Minibinder design against a Catalinimonas alkaloidigena arabinanase protein

The target was the extracellular endo-alpha-(1->5)-L-arabinanase C-terminal domain-containing protein of Catalinimonas alkaloidigena, possibly a single domain of it: MHMRTLPYLFLMMVFAATALQAQSATIPASFAGTWNGTYQGDGAGSFVLTLADDGSSVRVKQNDGNFYTVPLTVSFERDALTAEGVIPGSASQVSLEGTLSDDGLSGHWSTQDSSGSAAQGTWVAQPTP

The starting design was a helical minibinder of 63 residues: SLSGKEKIMLQYLIDLANNLFPGGPKQFLKEVKKNEKVRAFYEKFKKEYPKVAKEFERQVRNQ

The predicted pose of the binder on its target:
């Protein structure tokens, strides 16, 4: 009997919820495109945030060398961005909030798994040329 | 080419496969054949994103 099959069942539940959510949103011109950034806090790394009408996502490079891609549901109010998604292979919900300024895009990130464990930090990003 | 959403889901699957298995996408496709849970996941993924799954398999076979 192998207990390793439980992570795959959990992965399927997480994928079904994430993959079935449509990410269609109108992206304001000031936010649209690709943003290169770094994050720090309870975790650290770099990322590429893509904001587009036909789908938004963040691809994260953790300092330990792992890549993962999070499809995002995004919303905007004036100069503020809010985004939510589920990290692949886990039940962890990720939330991003950011503010657009003359210095670029910056804000706070957080994650929370099904056990209530949480992580948080800050991030900054610049538009990709 | 793939739409923006389809490109996101392709990268999602590639990154997931690399995180789950040391052998990455190639090992992922081997696991589809022998692991019921991986197969169920991938069959659902293929139903939702058929062009993405086709491209994923093509890239693995051509590497």
């Amino acid at each position: 009997m192998h207990m390793r099959t439980l992570p795959y069942l959990f992965l399927m539940m997480v994928f079904a919820a994430t993959a079935l959510q449509a990410q269609s949103a109108t992206i304001p011109a000031s936010f649209a495109g690709t943003w290169n950034g770094t994050y720090q806090g309870d975790g650290a790394g770099s990322f590429v945030l893509t904001l587009a009408d036909d789908g938004s996502s963040v691809r994260v490079k953790q300092n330990d060398g792992n890549f993962y891609t999070v499809p995002l549901t995004v919303s905007f109010e004036r100069d503020a961005l809010t985004a939510e998604g589920v990290i692949p292979g886990s039940a962890s919900q990720v939330s991003l909030e950011g503010t657009l300024s003359d210095d670029g895009l910056s804000g706070h990130w957080s994650t929370q798994d099904s056990s209530g464990s949480a992580a948080q930090g800050t991030w900054v990003a610049q538009p990709t040329p | 080419s793939l739409s923006g959403k389809e490109k996101i889901m392709l990268q999602y699957l590639i990154d997931l496969a690399n995180n789950l298995f040391p052998g990455g996408p190639k090992q992922f496709l081997k696991e589809v054949k022998k692991n019921e849970k991986v197969r169920a996941f991938y069959e659902k993924f293929k139903k939702e994103y058929p062009k993405v799954a086709k491209e994923f398999e093509r890239q693995v076979r051509n590497q």

The site combined strands and loops of the target with a hydrophobic helical stretch near its N-terminus. Binder helix 1 ran from the loop at target D54, across the strand residues S57, R59 and F67 to P71, and also reached target P88 and F15. Binder helix 3 touched target M12 and L20.

All structures and binding outcomes here were computed, not measured, and may be mistaken. Each round mutated the best design so far and was compared with it. Below, residues belong to the binder unless marked as the target's.

Round 1. M9A and V38M were made together. M9, in helix 1, only grazed target A19 and P71, and V38, in helix 3, had no consistent contact with the target. The variant ranked far worse and was dropped. It could not be placed on the target with confidence, which the loss of such light contacts does not explain. Shrinking one hydrophobic side chain while enlarging another may have disturbed the binder's own packing.

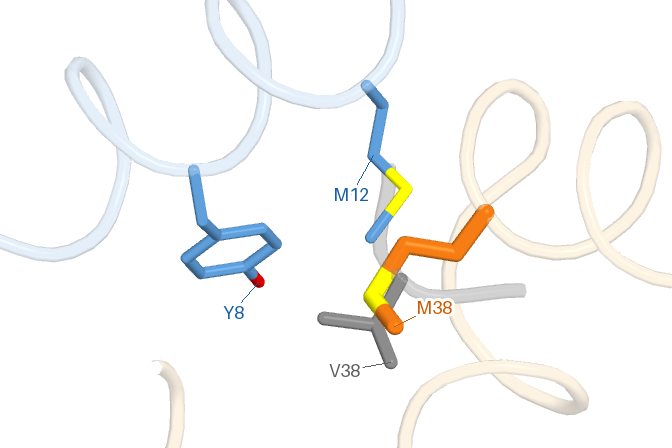
V38M near target Y8 and M12, with the old side chain in gray, the new one in orange and target residues in blue. The close-ups each come from a single predicted structure, whose polar contacts are dashed; the text counts only contacts that most of the models share.

Round 2. I8S was paired with F45L. I8, in helix 1, lay against target G55, S56, S57 and P71, while F45, in helix 3, made no lasting contact. Computed binding went down, and the starting design stayed in place. In a shifted pose, S8 merely brushed target S56, S57, T69 and P71, and L45 met target L20. Neighbouring contacts rearranged, with Y12 losing target T69 and D15 trading target F67 for P88. A small polar serine probably could not cover the surface that isoleucine had, although F45L may have contributed.

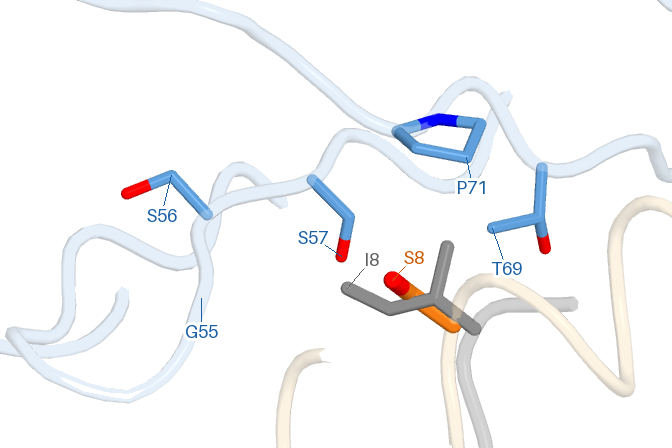
I8S with target G55, S56, S57, T69 and P71.

Round 3. G4K and K5S changed the beginning of helix 1, where both old residues hydrogen-bonded to target D54 through their backbones. The pair ranked far worse and was discarded. No reliable pose emerged. Backbone bonds need a close approach, so a lysine in place of glycine may have left too little room, but the effect of K5S could not be separated.

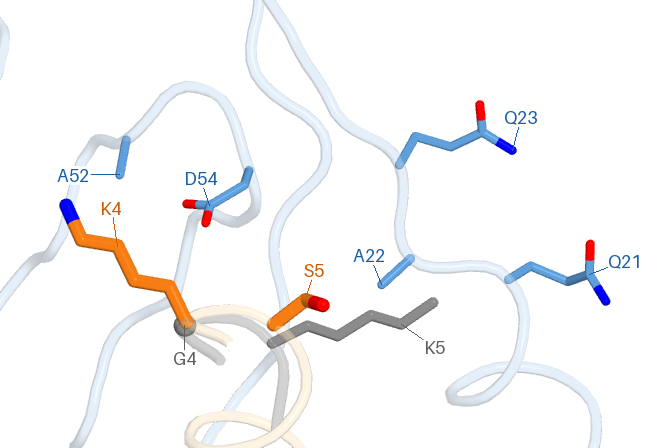
G4K and K5S with target Q21, A22, Q23, A52 and D54.

Round 4. V52A and N62Q both fell in helix 4, where neither old residue had a regular contact with the target. This variant ranked better and became the best design so far. The pose shifted, yet A52 and Q62 also stayed off the target, so their contacts do not explain the gain. Alanine and glutamine generally suit helices better than valine and asparagine, which might have steadied the fold.

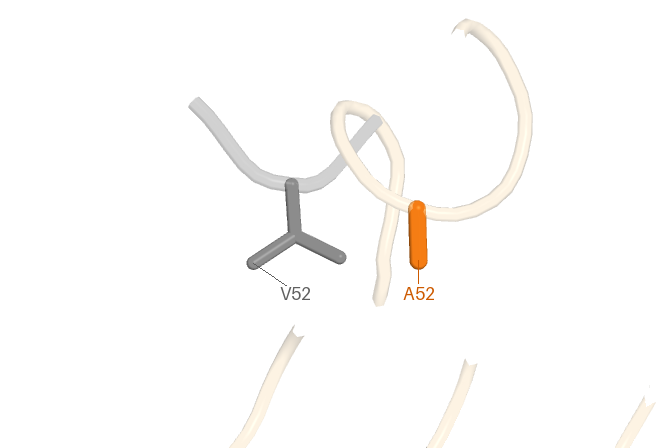
V52A, with no target residue close enough to be drawn.

Round 5. D15A came with E48Q. D15, in helix 1, formed a salt bridge with target R59, hydrogen-bonded to target T69, including its backbone, and rested against target F67 and Y68. E48, in helix 3, no longer touched the target consistently in the current pose. Computed binding fell sharply, and neither mutation was kept. The complex had no trustworthy pose. Alanine can supply neither the charge nor the side-chain hydrogen bonds of aspartate, making D15A the likelier cause.

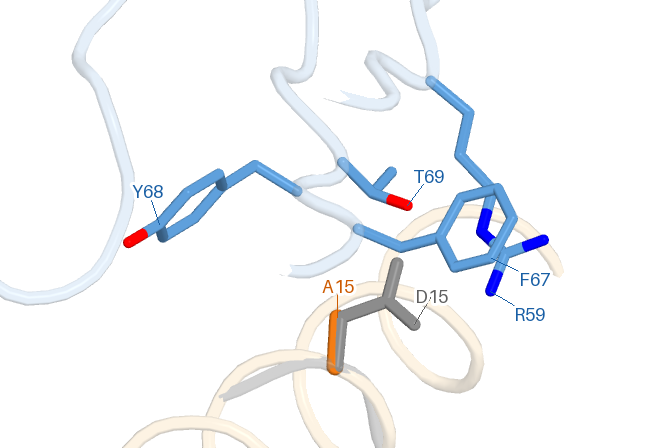
D15A, laid onto the earlier design's pose, with target R59, F67, Y68 and T69.

Round 6. Q11R and D15E altered neighbouring turns of helix 1. Q11 leaned on target R59, and D15 held its salt bridge to that arginine and its bonds to target T69. The result ranked far worse and was set aside. Its position on the target was uncertain. Glutamate keeps the charge but may reach too far for the same bonds, and R11 would bring a positive charge next to target R59. Either could have been responsible.

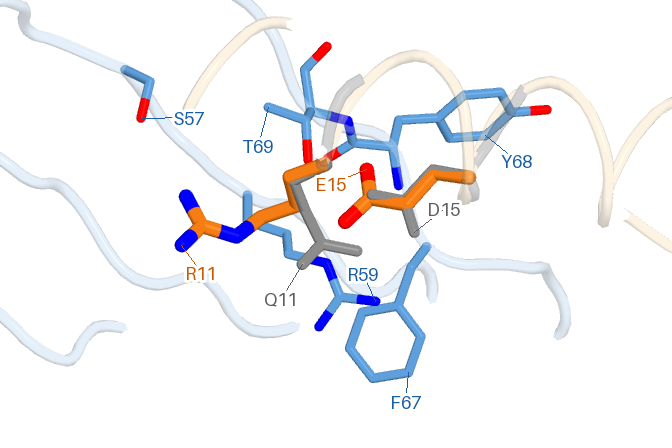
Q11R and D15E, laid onto the earlier design's pose, with target S57, R59, F67, Y68 and T69.

Round 7. Y12K was combined with K44M. The ring of Y12, in helix 1, sat against target T69, P71 and P88, whereas K44, in helix 3, had no stable contact. Computed binding went far down, leaving the round 4 design in the lead. No convincing pose was found. Aromatic rings pack well on prolines, and a flexible, charged lysine was probably a poor substitute, though it was not tested alone.

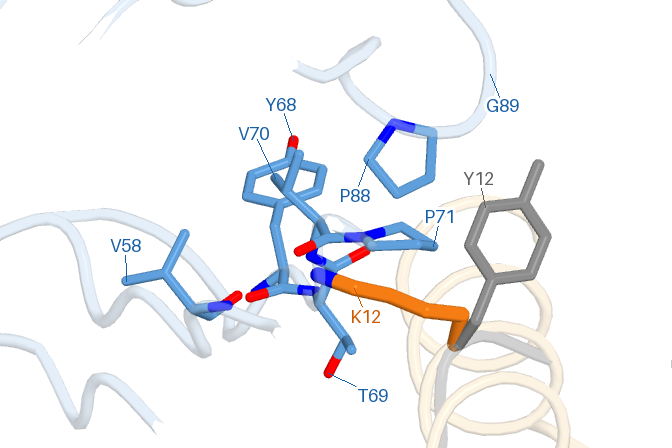
Y12K, laid onto the earlier design's pose, with target T69, V70, P71, P88 and G89.

Round 8. Q27E in helix 2 and K44E in helix 3 replaced residues that were not regularly touching the target. The ranking was about the same, and the pair was not adopted. The pose moved, but neither glutamate found a partner. The added negative charge was apparently tolerated outside the contact area.

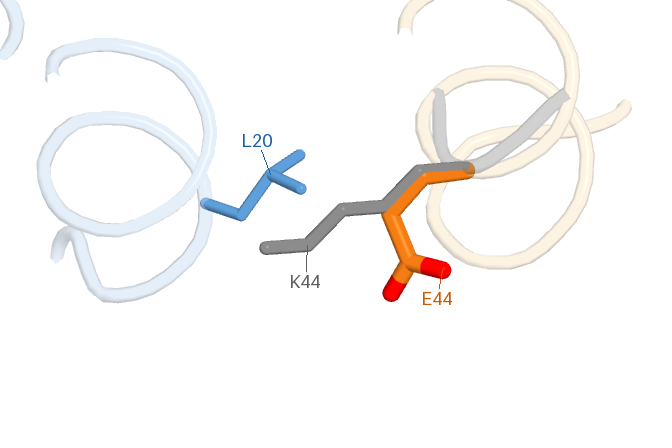
K44E near target L20, with the old binder laid onto the new pose.

Round 9. L16Y and E48M were tried together. L16, in helix 1, packed against target P88, and E48 was not engaged with the target. The variant ranked worse and was not carried forward. Y16 touched target G89 as well as P88, M48 made no persistent contact, and the pose shifted. The larger ring may have fitted this loop less well despite its wider reach, though the contacts leave the cause open.

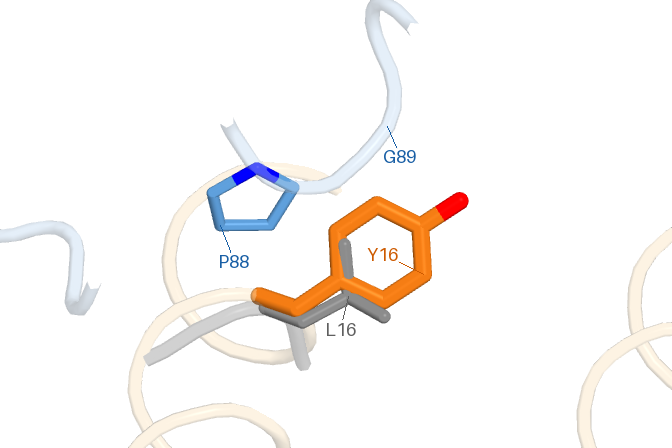
L16Y with target P88 and G89.

Round 10. K44E was tried again, now with E48L. Neither old residue in helix 3 had a steady hold on the target. Computed binding went up, and this became the best design so far. E44 now lay against target F15, L48 met target L20, and M9 also reached that leucine. Since K44E had brought no gain in round 8, E48L or the combination probably mattered. Removing a carboxylate at position 48 may have eased the approach to the target's hydrophobic stretch.

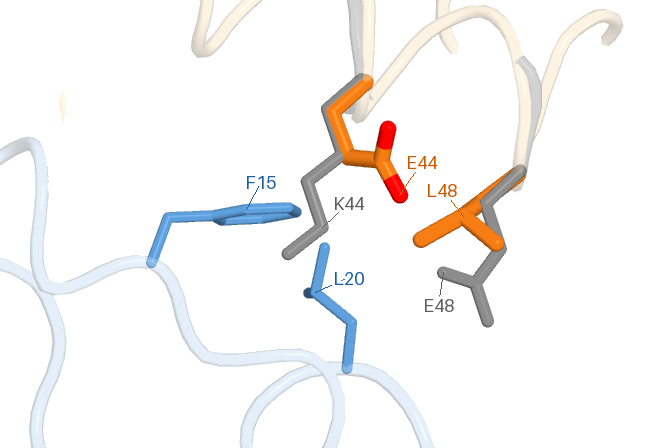
K44E and E48L with target F15 and L20, the old binder laid onto the new pose.

Round 11. A40S and L48K both lay in helix 3. A40 had no regular target contact, and L48 rested on target L20. Computed binding was essentially unchanged, so the round 10 design was retained. S40 stayed clear of the target, while K48 kept the contact with target L20. The hydrocarbon part of lysine could apparently stand in for leucine, suggesting that position 48 did not need a strictly nonpolar residue.

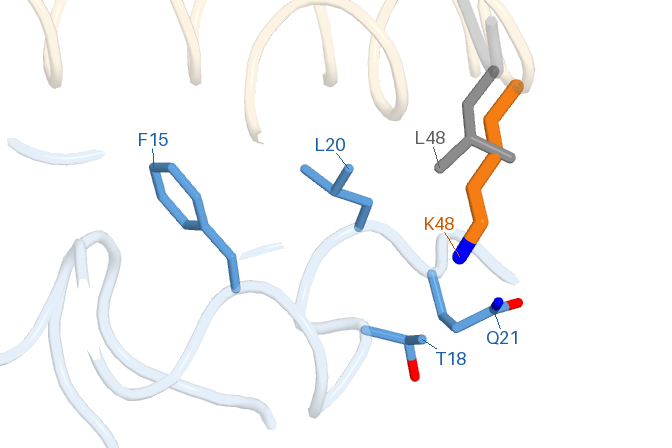
L48K with target F15, T18, L20 and Q21.

Round 12. D15Q and N19H changed two polar residues of helix 1. D15 still paired with target R59, bonded to target T69 and touched target F67 and Y68. N19 packed against target N66 and hydrogen-bonded to it and to the backbone of target F67. The variant ranked far worse and was rejected. It yielded no dependable pose. Glutamine is longer than aspartate and cannot form the salt bridge, and histidine may not have matched the bonding geometry of asparagine.

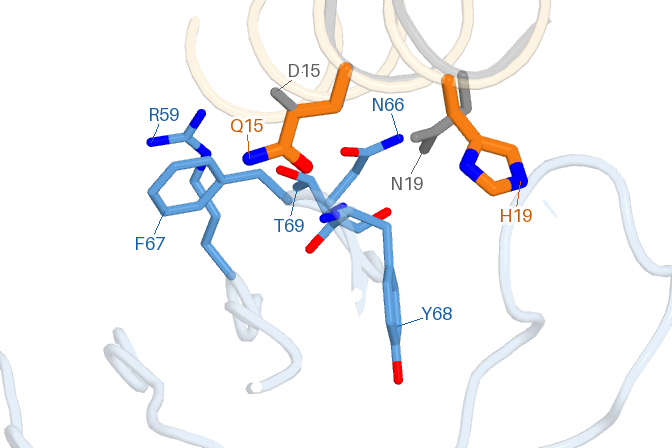
D15Q and N19H, laid onto the earlier design's pose, with target R59, N66, F67, Y68 and T69.

Round 13. N19D was paired with K37Q. N19 bonded to target N66 and the target F67 backbone, and K37, in helix 3, lay against target M13. Computed binding went down, and both mutations were dropped. D19 kept a hydrogen bond to target N66 but lost the packing and the backbone bond. Q37 only skimmed target L9 and F10, and Y12 lost a contact with target L20. Unlike asparagine, charged aspartate cannot donate a side-chain hydrogen bond, which may explain part of the decline.

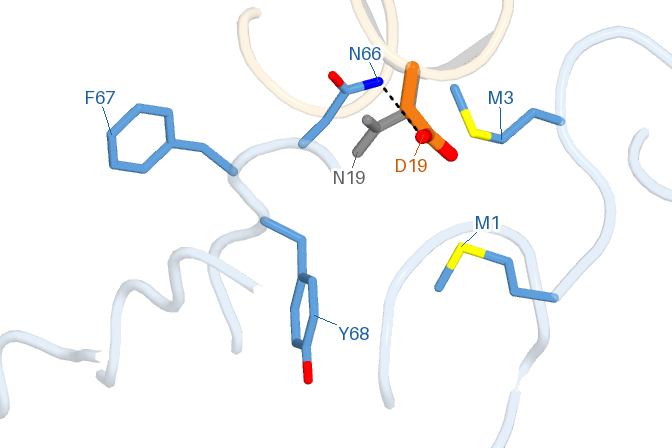
N19D with target N66, F67 and Y68.

Round 14. F41W and E44Y put larger aromatic side chains into helix 3, where both old residues touched target F15. The pair ranked worse and was not kept. W41 still met target F15, but Y44 had no lasting contact. The extra bulk reached no new partner and may have been hard to fit beside the target helix.

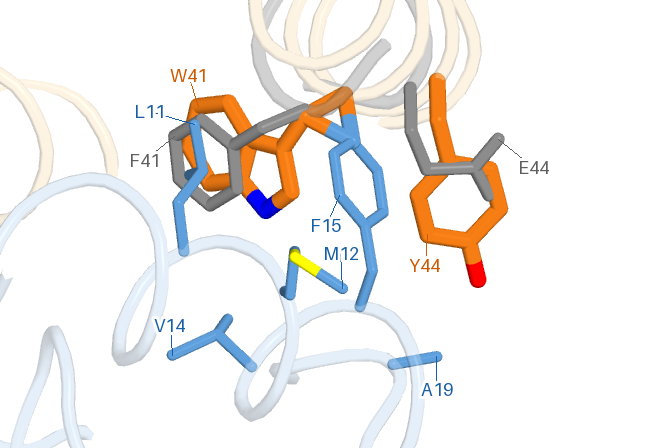
F41W and E44Y with target L11, M12, V14, F15 and A19.

Round 15. F45Y and Y49F added a hydroxyl at one position and removed one at another. F45 had no consistent target contact, while Y49, in the loop after helix 3, packed against target L20 and hydrogen-bonded to its backbone. This design ranked better and took over as the best so far. In a shifted pose, both Y45 and F49 packed against target F15. Y12 gained target F15 and T18, and K37 reached target Y8, while M9 and Y12 left target L20 and M9 also left target P71. Gathering aromatic rings around target F15 may have outweighed the lost hydrogen bond, though neither mutation was isolated.

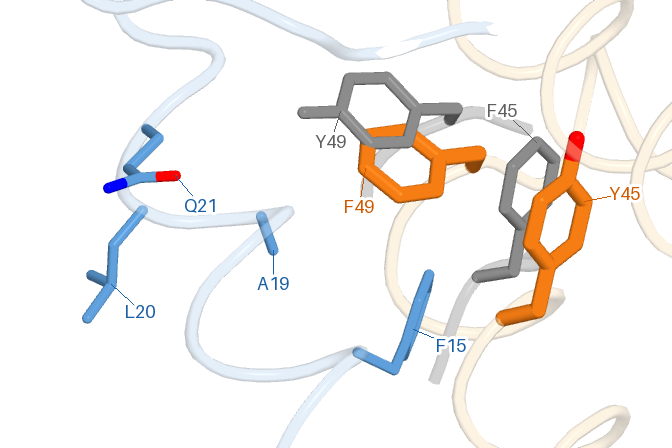
F45Y and Y49F with target F15, A19, L20 and Q21.

Round 16. K37E and Y45L changed helix 3, where K37 rested on target Y8 and Y45 on target F15. The ranking stayed about level, and the round 15 design was kept. The pose shifted, E37 met target L6 and L9, and L45 had no steady contact. F41 lost target L11 and F15, and Y12 lost target T18. That so much could change with little predicted effect suggests this side of the interface had more than one workable arrangement.

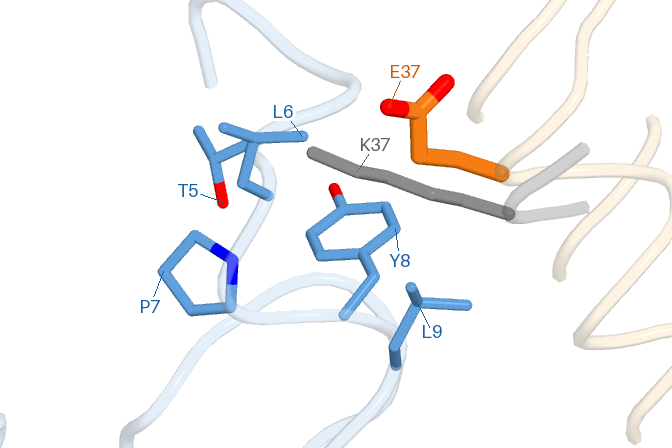
K37E with target T5, L6, P7, Y8 and L9.

The best design overall came from round 15. It carried K44E, E48L, F45Y, Y49F, V52A and N62Q, ranked far better than the starting design and had a confidently predicted interface. Its sequence was: SLSGKEKIMLQYLIDLANNLFPGGPKQFLKEVKKNEKVRAFYEEYKKLFPKAAKEFERQVRQQ

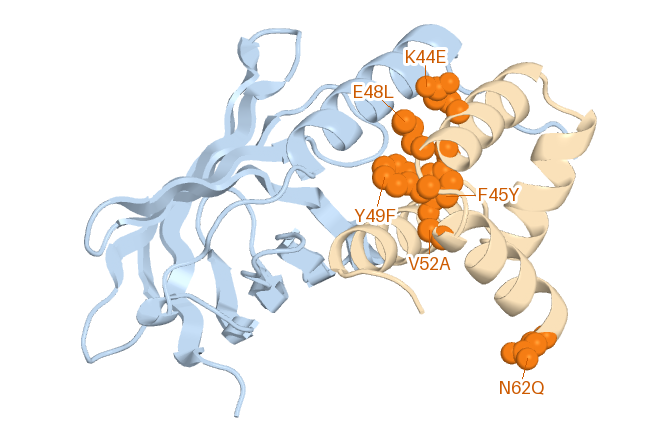
The whole final complex, with the target in pale blue, the binder in pale orange and the side chains that differ from the start as orange spheres.

The predictions favor keeping the helix 1 face intact. That means aspartate at 15 for target R59 and T69, asparagine at 19 for target N66 and the F67 backbone, and an aromatic ring at 12 against target P71 and P88. They also favor isoleucine at 8 over target G55 to S57, leucine at 16 on target P88, and G4 and K5 for backbone bonds to target D54. Because mutations came in pairs, these individual preferences remain inferences.

The target's hydrophobic helix, especially F15, appears to want nonpolar surface, supplied by M9, Y12, F41, Y45, L48 and F49, with E44 alongside. This side was more forgiving in the predictions: variants with glutamate at 37 and leucine at 45, or with lysine at 48, held their rank. The changes to avoid are replacing D15, even with a close relative, making positions 8 or 12 small or charged, and putting a positive charge beside target R59. The predictions also disfavor adding bulk at 4, 16, or 41 and 44 together, and combining M9A with V38M.